# An antibody Fv against a Streptomyces ATP-binding protein

The target is an ATP-binding protein from Streptomyces, possibly a single domain of it.

Target sequence: MPSSPDTLTYSLTLPAKPTSSRIARVATRAALQGHGLEDMADAVVQVVGELIACACRFTPGGEMYVSLRYREGALRVVLYDGHRRHEHPRLVEACDARRRVALRVLGCVVRECDGEWGFGEAREPGGGTRMWAVVPWRGARGYAGVE

The site spans helices, strands and loops, and mixes charged side chains with nonpolar ones. The binder is an antibody Fv.

Starting heavy and light chains: VH: QVQLVQSGAEVKKPGSSVKVSCKASGGSIRDDFVSWVRQAPGQGLEWMGWIVQILGRKNYAQKFQGRVIITADESSNTAYMELNSLKSEDTAVYYCAKDDVPPRGGRGKGETIYLAIWGQGTMVTVSS VL: DIVLTQTPLSLPVSLGDQASISCRSSQSLLSSNGNSLLHWYLQKPGQSPKLLIYKASNRASGVPDRFSGSGSGTDFTLKISRVEAEDLGVYFCSQKGLGARITFGAGTKLELK

Predicted complex (target, then binder):
């Protein structure tokens, strides 16, 4: 039975390793295809890859949680990594600057799709960093060259 | 503040090619979309294509597909537009323009201001 | 392809008049976050285009508050509350941010009667 776009909700827990990127990208493309959102795949798969690459840089070998949800014409990707926010303000500023550099490709992909992105402290117990991107369907089709 | 300075006016014969440069100062073009837009005398604005260097991605308007080549060089902070097989109807002022994404603290969320910064224009005249 | 239709193509005014320029899009320009991705530019004689309004209603830095943009989806309006001599030129609407392609309206020439 085909699934509608607005039923797309899935998540994965993976180690922050390069091999996890391949697994997550394949799973993401399959989920999009199964929900009639294949036109979004090129953009969203790249967003997932950039988020995982960033997590691997900041929490190598740690655990990360990736979720995707499609609602009302846009797909939201969220990644939680285990990188705790530093307590000292100068270290916080330096760490955030490093993360912005690590996410500059993601930022460009999201801007091409007229989306939004950000990161900040996770509210989950134990802390960590939440990174997120919102990818509009119309922009993702443009990214893929399908009108 | 970012500024875009273009190469000087050119006079070309039909069938030849032109390559216009667009050098940025006050900021890098690597992470930004740089577009090329032309305007024939007395006419409106016509988008030709864009490049975003960091992604290795380009897009061309259908009218120019196959004749236009847009490139960028990070080391010189310069974008280029080459138009081949020139015709008299290609006589126009050619502009480069880039988006502006103002800084927004540590959240990474920036509001894109599309085609916010324009070069001064380069007149290309195609005549026999 | 998204077509932008501007009206009027020529708008004669006297200084101090209110001016109103329309731009209609062949498709909705509404993005998923509620913004309409329609932008307005002024090109004064002999100059490059200059951004006035982005995302339908946001004034660019340094643009006087006599300029205002309104509209959503497909129908957009640029208003000048009191035309000054420096406002004369050609106004273009443009769409960008919904896919790969960029389009411009044909332009509206604001000129003295």
């Amino acid at each position: 039975m085909p699934s509608s776009p607005d039923t797309l909700t899935y998540s994965l827990t993976l180690p922050a390793k390069p091999t996890s990127s391949r697994i997550a990208r394949v799973a993401t493309r399959a989920a999009l295809q199964g929900h009639g959102l294949e036109d979004m795949a090129d953009a969203v798969v790249q967003v997932v890859g950039e988020l995982i690459a960033c997590a691997c840089r900041f929490t190598p070998g740690g655990e990360m949680y990736v979720s995707l949800r499609y609602r009302e014409g846009a797909l939201r990707v969220v990644l939680y990594d285990g990188h705790r926010r530093h307590e000292h303000p100068r270290l916080v500023e330096a760490c955030d600057a490093r993360r912005r550099v690590a996410l500059r490709v993601l930022g460009c992909v999201v801007r091409e799709c007229d989306g939004e992105w950000g990161f900040g402290e996770a509210r989950e117990p134990g802390g960590g960093t939440r990174m997120w991107a919102v990818v509009p369907w119309r922009g993702a089709r443009g990214y893929a060259g399908v009108e | 503040q970012v500024q875009l300075v273009q190469s000087g006016a050119e006079v070309k014969k039909p069938g030849s090619s032109v390559k216009v440069s667009c050098k940025a100062s006050g900021g890098s073009i690597r992470d930004d979309f740089v577009s090329w837009v032309r305007q024939a005398p007395g006419q409106g604005l016509e988008w030709m294509g864009w490049i975003v260097q960091i992604l290795g991605r380009k897009n061309y308007a259908q009218k120019f597909q196959g004749r236009v080549i847009i490139t960028a060089d990070e080391s010189s902070n310069t974008a280029y537009m080459e138009l081949n097989s020139l015709k008299s109807e290609d006589t126009a002022v050619y502009y480069c323009a880039k988006d502006d994404v103002p800084p927004r603290g540590g959240r990474g969320k920036g509001e894109t201001i599309y085609l916010a910064i324009w070069g001064q224009g380069t007149m290309v005249t195609v005549s026999s | 392809d998204i077509v932008l239709t501007q009206t009027p193509l020529s708008l004669p005014v006297s200084l101090g008049d209110q001016a109103s320029i329309s731009c209609r899009s062949s498709q909705s320009l509404l993005s998923s976050n509620g913004n309409s991705l329609l932008h307005w530019y002024l090109q004064k004689p002999g100059q490059s285009p200059k951004l006035l309004i982005y995302k339908a209603s946001n004034r660019a830095s340094g643009v006087p508050d006599r300029f205002s943009g309104s509209g959503s989806g497909t129908d957009f309006t640029l208003k000048i509350s009191r035309v000054e001599a420096e406002d004369l030129g050609v106004y273009f609407c443009s769409q960008k941010g919904l896919g790969a392609r960029i389009t411009f309206g044909a332009g509206t020439k604001l000129e003295l009667k």

Binder residues are marked heavy or light and numbered sequentially along each chain; all others belong to the target. Every structure and binding effect here is computed, not measured.

## 1. Heavy R57F

Heavy Arg57, in CDR-H2, forms a salt bridge with target Glu112, hydrogen-bonds to the Tyr143 backbone and packs against both. Predicted affinity following R57F turns out far lower. The mutant cannot be placed reliably on the target, so its contacts are unknown. Phenylalanine offers neither charge nor a side-chain hydrogen-bond donor, which probably explains the loss.

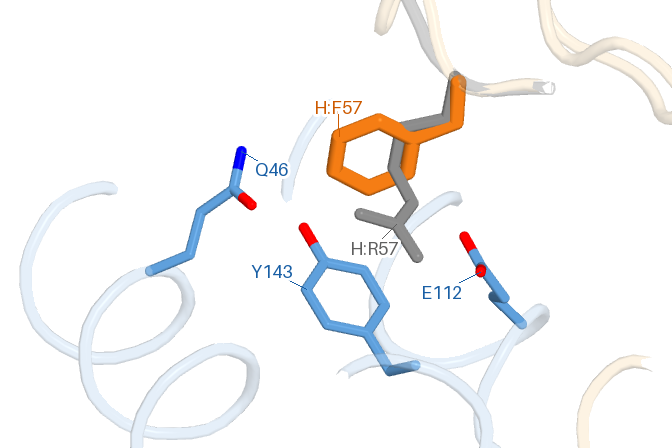
Heavy R57F, overlaid on the earlier pose, with target Gln46, Glu112 and Tyr143; close-ups show the old side chain gray, the new orange and target residues blue. Throughout, dashed lines are the polar contacts of just the one model drawn; a bond that most other predictions lack is treated as absent in the text.

## 2. Heavy K109G

Heavy Lys109, in CDR-H3, makes a salt bridge with target Glu116 and a backbone-to-backbone hydrogen bond with Trp117. Given K109G, the binder is predicted to bind better, and this mutant becomes the current lead. The salt bridge goes but the backbone bond stays. Heavy Gly106 gains a hydrogen bond to target Arg100, and heavy Arg107 pairs with Asp96. Glycine may let the loop settle more favorably along the target strand.

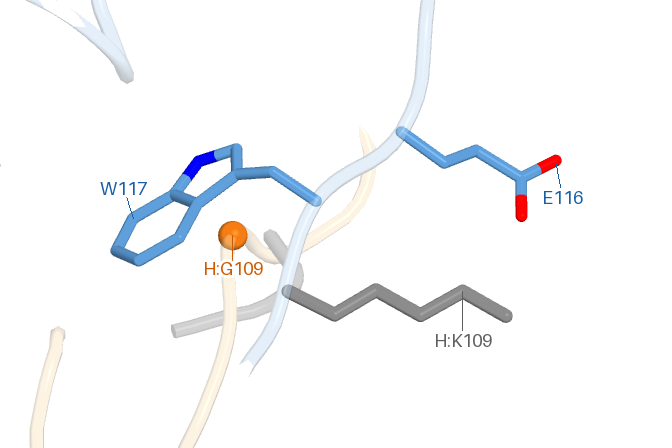
Heavy K109G with target Glu116 and Trp117.

## 3. Light L37A

Light Leu37, in CDR-L1, rests against target Asp114. The L37A mutant's predicted affinity is about the same as the current lead's, and leucine stays. Alanine makes no lasting contact, while small gains and losses appear elsewhere. A nonpolar side chain against an aspartate apparently contributes little.

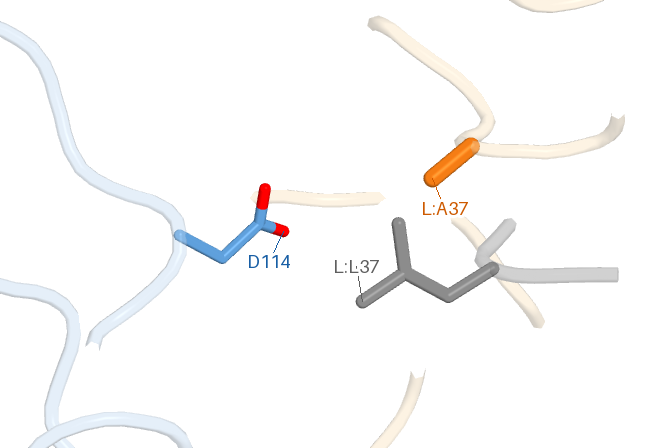
Light L37A with target Asp114.

## 4. Heavy V101F

Heavy Val101, in CDR-H3, packs against target Arg111. With V101F installed, the design is expected to be a superior binder, and it becomes the current lead. Phenylalanine keeps the contact, and Arg111 gains further partners: packing from heavy Phe33, a salt bridge from heavy Asp99 and a hydrogen bond to its backbone from heavy Tyr114. Aromatic faces suit arginine's flat, charged group, so the larger ring plausibly helps to enclose it.

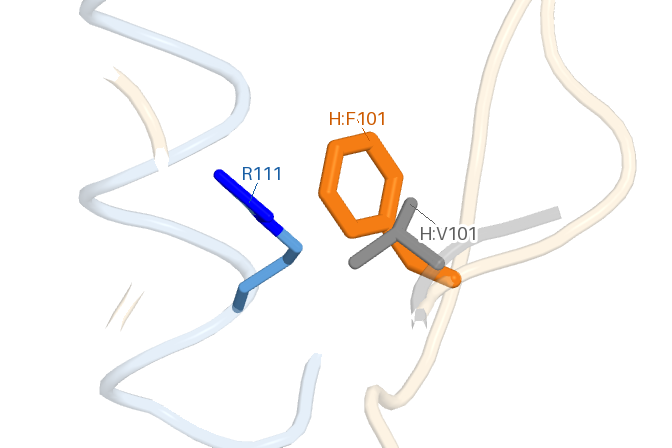
Heavy V101F with target Arg111.

## 5. Heavy F33Y

Heavy Phe33, in CDR-H1, lies against target Arg111 and Glu112. Introduced into the current lead, F33Y is a large predicted setback for binding. Tyrosine hydrogen-bonds to Glu112 but no longer packs on Arg111. Heavy Asp99 loses its salt bridge, and heavy Arg57 its packing on Glu112. Satisfying the hydroxyl may shift the ring and unsettle its neighbors.

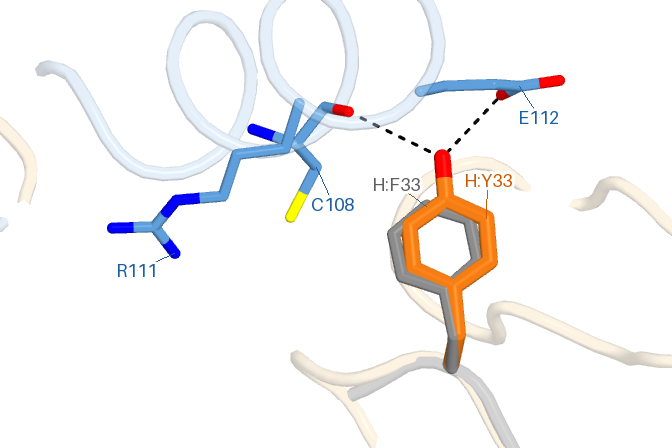
Heavy F33Y with target Cys108, Arg111 and Glu112.

## 6. Heavy R30T

Heavy Arg30, in CDR-H1, sits near the like charge of target Arg104. Computed affinity following R30T is lower. Threonine makes no steady contact. Heavy Asp31 loses its backbone hydrogen bond to target Arg111 and heavy Arg107 loses packing, although other contacts form. Relieving a repulsion would ordinarily help, and the contacts do not clearly explain the result.

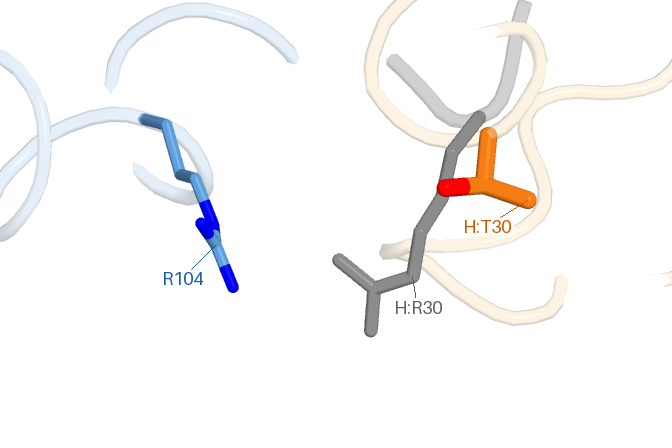
Heavy R30T with target Arg104.

## 7. Heavy G105D

The backbone of heavy Gly105, in CDR-H3, hydrogen-bonds to target Arg100. Given G105D, the binder is expected to bind much as before, so the change is not kept. Aspartate forms no stable contact, with Arg100 or anything else. The lost bond seems dispensable, perhaps because heavy Gly106 still holds that arginine.

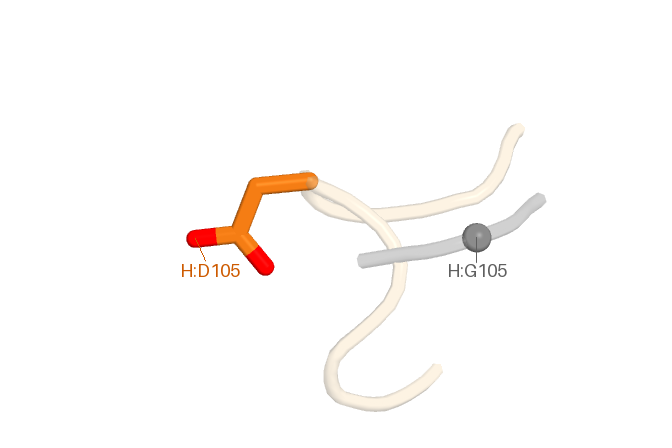
Heavy G105D, with the old binder overlaid on the new pose and no target residue near enough to draw.

## 8. Heavy G109S

Heavy Gly109 pairs its backbone with that of target Trp117. Compared with the current lead, the G109S mutant has lower predicted affinity. Serine keeps that bond and adds packing and another hydrogen bond to Trp117. However, heavy Thr112 and heavy Tyr114 let go of target Arg111, and light Lys96 loses its bond to the Glu112 backbone. Even a small side chain here may displace the rest of the loop.

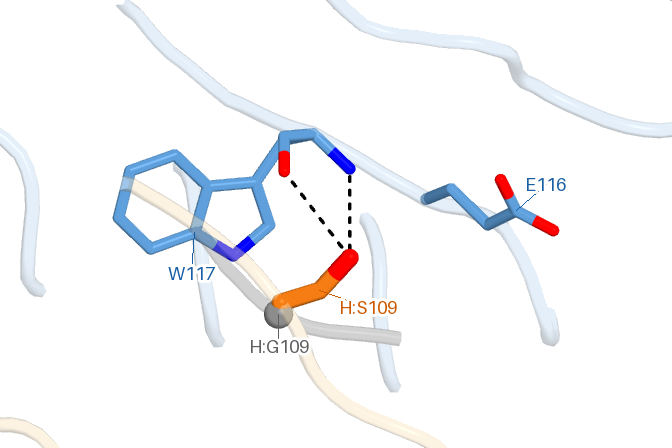
Heavy G109S with target Glu116 and Trp117.

## 9. Heavy R107Y

Heavy Arg107, in CDR-H3, forms a salt bridge with target Asp96 and both packing and a backbone bond with Phe119, but lies near positively charged Arg85. With R107Y installed, the design is modelled as a roughly equivalent binder, and arginine stays. Tyrosine instead hydrogen-bonds to target Glu116 and packs on Trp132, while heavy Gly106 releases Arg100. The new contacts and relieved repulsion may offset the losses.

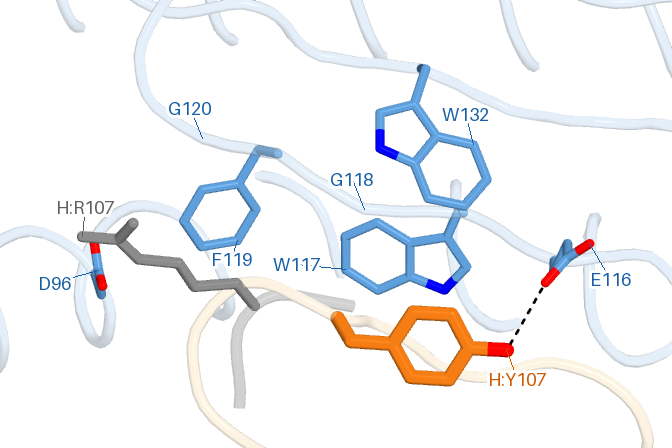
Heavy R107Y with target Asp96, Glu116, Trp117, Phe119 and Trp132 among the residues drawn.

## 10. Heavy E111S

Heavy Glu111, in CDR-H3, packs against target Asp114. E111S is predicted to be a neutral change for binding and is not adopted. Serine keeps the packing and adds a backbone bond with target Gly115. Neither that bond nor the removal of one acid beside another appears to count for much.

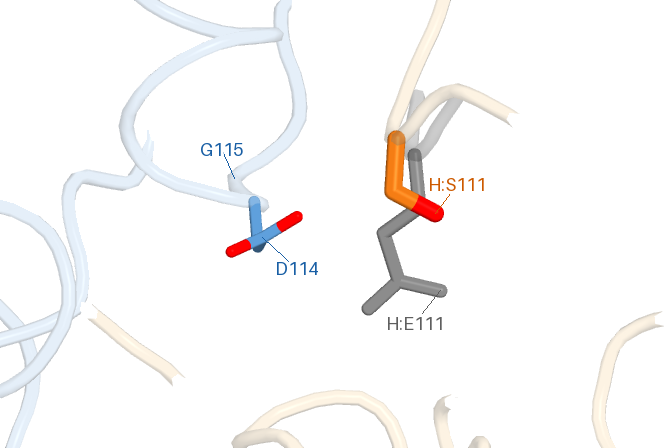
Heavy E111S with target Asp114 and Gly115.

## 11. Heavy G106N

Heavy Gly106, in CDR-H3, hydrogen-bonds through its backbone to target Arg100. Predicted affinity following G106N comes out lower. Asparagine only grazes target Asp96, Arg100 and Phe119, and Arg111 loses its contacts with heavy Phe33, Asp99 and Thr112. Because R107Y sheds the same Arg100 bond without evident cost, the wider disturbance is the likelier cause.

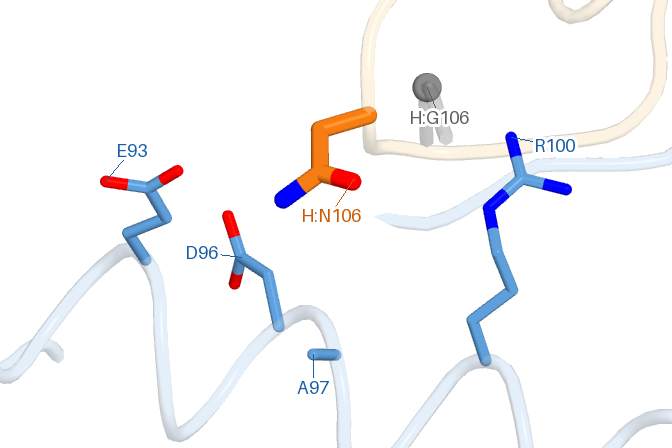
Heavy G106N with target Glu93, Asp96, Ala97 and Arg100.

## 12. Light S32G

Light Ser32, in CDR-L1, brushes target Ala74 and Pro136. Given S32G, the binder is predicted to bind worse. Glycine's contacts are just as faint, now extending to target Glu72 and Gly73. Heavy Asp99 and Thr112 disengage from target Arg111, which pairs with heavy Asp32 instead. A looser light-chain loop might shift the pose, but the local contacts offer no explanation.

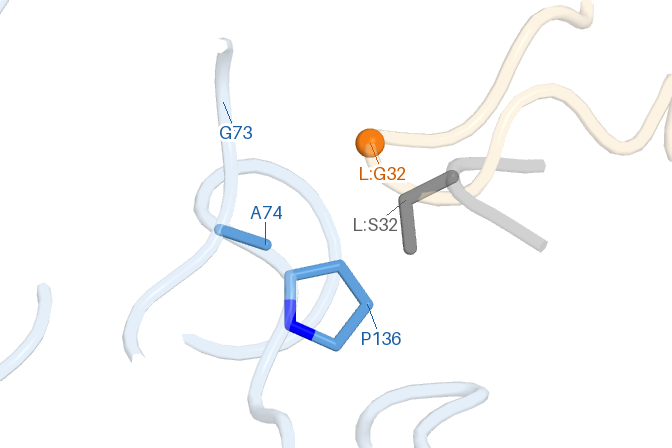
Light S32G with target Gly73, Ala74 and Pro136.

## 13. Heavy W50K

Heavy Trp50, in CDR-H2, packs against target Glu112. The W50K mutant's computed affinity is lower than the current lead's. Lysine forms a salt bridge with Glu112, but heavy Arg57 loses its packing there and heavy Asp99 its pairing with Arg111. With heavy Arg57 already supplying a positive charge, a broad ring probably serves better than a second charge.

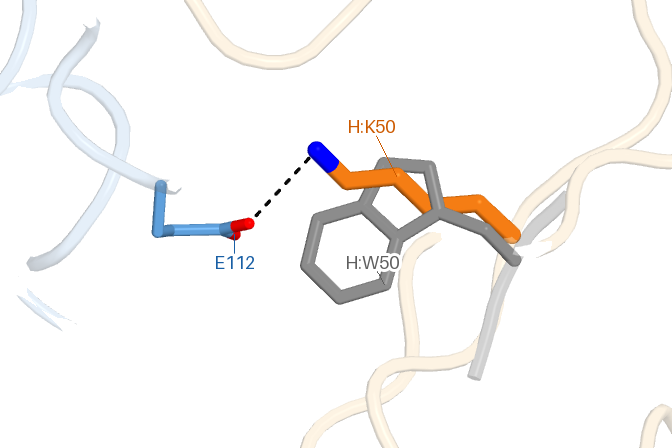
Heavy W50K with target Glu112.

## 14. Heavy G109K

This change restores the starting lysine, now alongside heavy Phe101, where heavy Gly109 bonds to the target Trp117 backbone. With G109K installed, the design is expected to be a far inferior binder. Lysine packs on target Trp132 without recovering its Glu116 salt bridge. The Trp117 bond disappears, as does the one from heavy Gly106 to Arg100. As with serine, the loop seems to fit best with no side chain here.

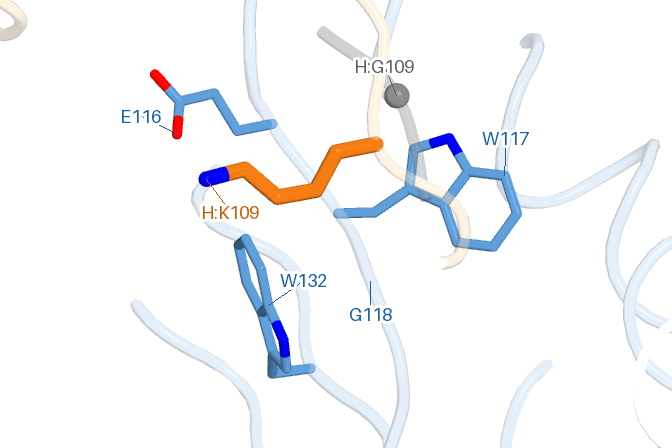
Heavy G109K with target Glu116, Trp117, Gly118 and Trp132.

## 15. Heavy F33H

Heavy Phe33 packs on target Arg111 and Glu112 in the current lead. Introduced there, F33H is a severe setback for predicted binding. Like tyrosine, histidine hydrogen-bonds to Glu112 and gives up Arg111, and the heavy Asp99 salt bridge again breaks. Heavy Trp50 also comes away from Glu112. One ring is larger than phenylalanine's and one smaller, so their shared polarity is the more probable problem.

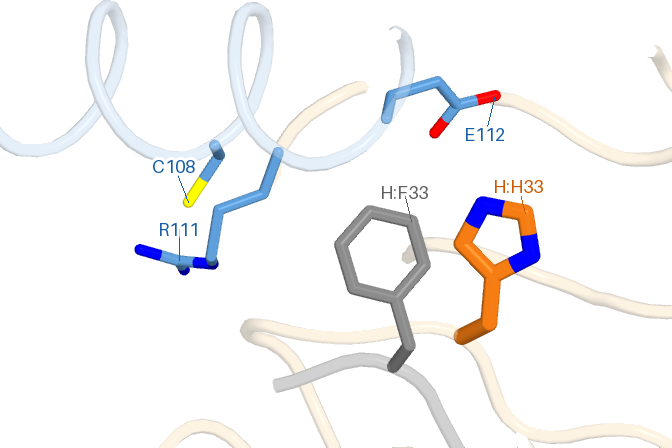
Heavy F33H with target Cys108, Arg111 and Glu112.

## The resulting design

The best design carries heavy K109G+V101F. It is predicted to bind far better than the starting Fv, with a confidently modelled interface.

Final sequence: VH: QVQLVQSGAEVKKPGSSVKVSCKASGGSIRDDFVSWVRQAPGQGLEWMGWIVQILGRKNYAQKFQGRVIITADESSNTAYMELNSLKSEDTAVYYCAKDDFPPRGGRGGGETIYLAIWGQGTMVTVSS VL: DIVLTQTPLSLPVSLGDQASISCRSSQSLLSSNGNSLLHWYLQKPGQSPKLLIYKASNRASGVPDRFSGSGSGTDFTLKISRVEAEDLGVYFCSQKGLGARITFGAGTKLELK

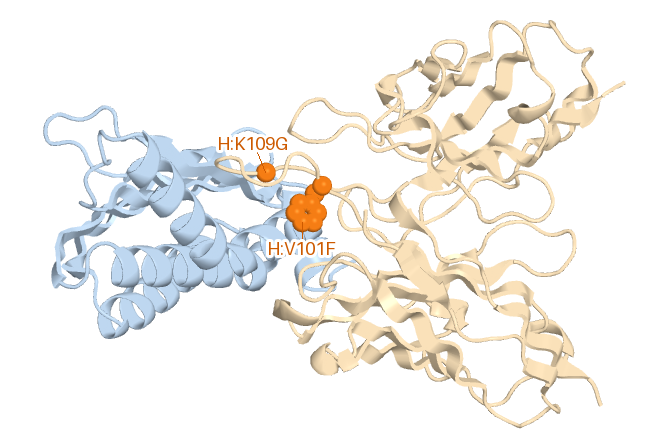
The final complex, with the target pale blue, the binder pale orange and side chains that differ from the start as orange spheres.

## What this target wants

The predictions favor an interface centered on the helical residues Arg111 and Glu112. Target Arg111 is best served by phenylalanine at heavy 33 and heavy 101, with heavy Asp99 as its countercharge. Target Glu112 favors arginine at heavy 57 and tryptophan at heavy 50. Heavy Ile54 and Leu55 cover the nonpolar patch around target Cys108, though neither is varied here.

In CDR-H3, the models prefer glycine at heavy 109, pairing with the target Trp117 backbone, and at heavy 106, beside Arg100. They also favor keeping heavy Arg30 and light Ser32, for less clear reasons. Heavy 105, 107 and 111 and light 37 each tolerate the one substitution tried.

The predictions argue against polar rings at heavy 33, a side chain at heavy 109 and loss of the charge at heavy 57. A new hydrogen bond or salt bridge is not expected to help if it comes at the cost of the contacts around Arg111 and Glu112.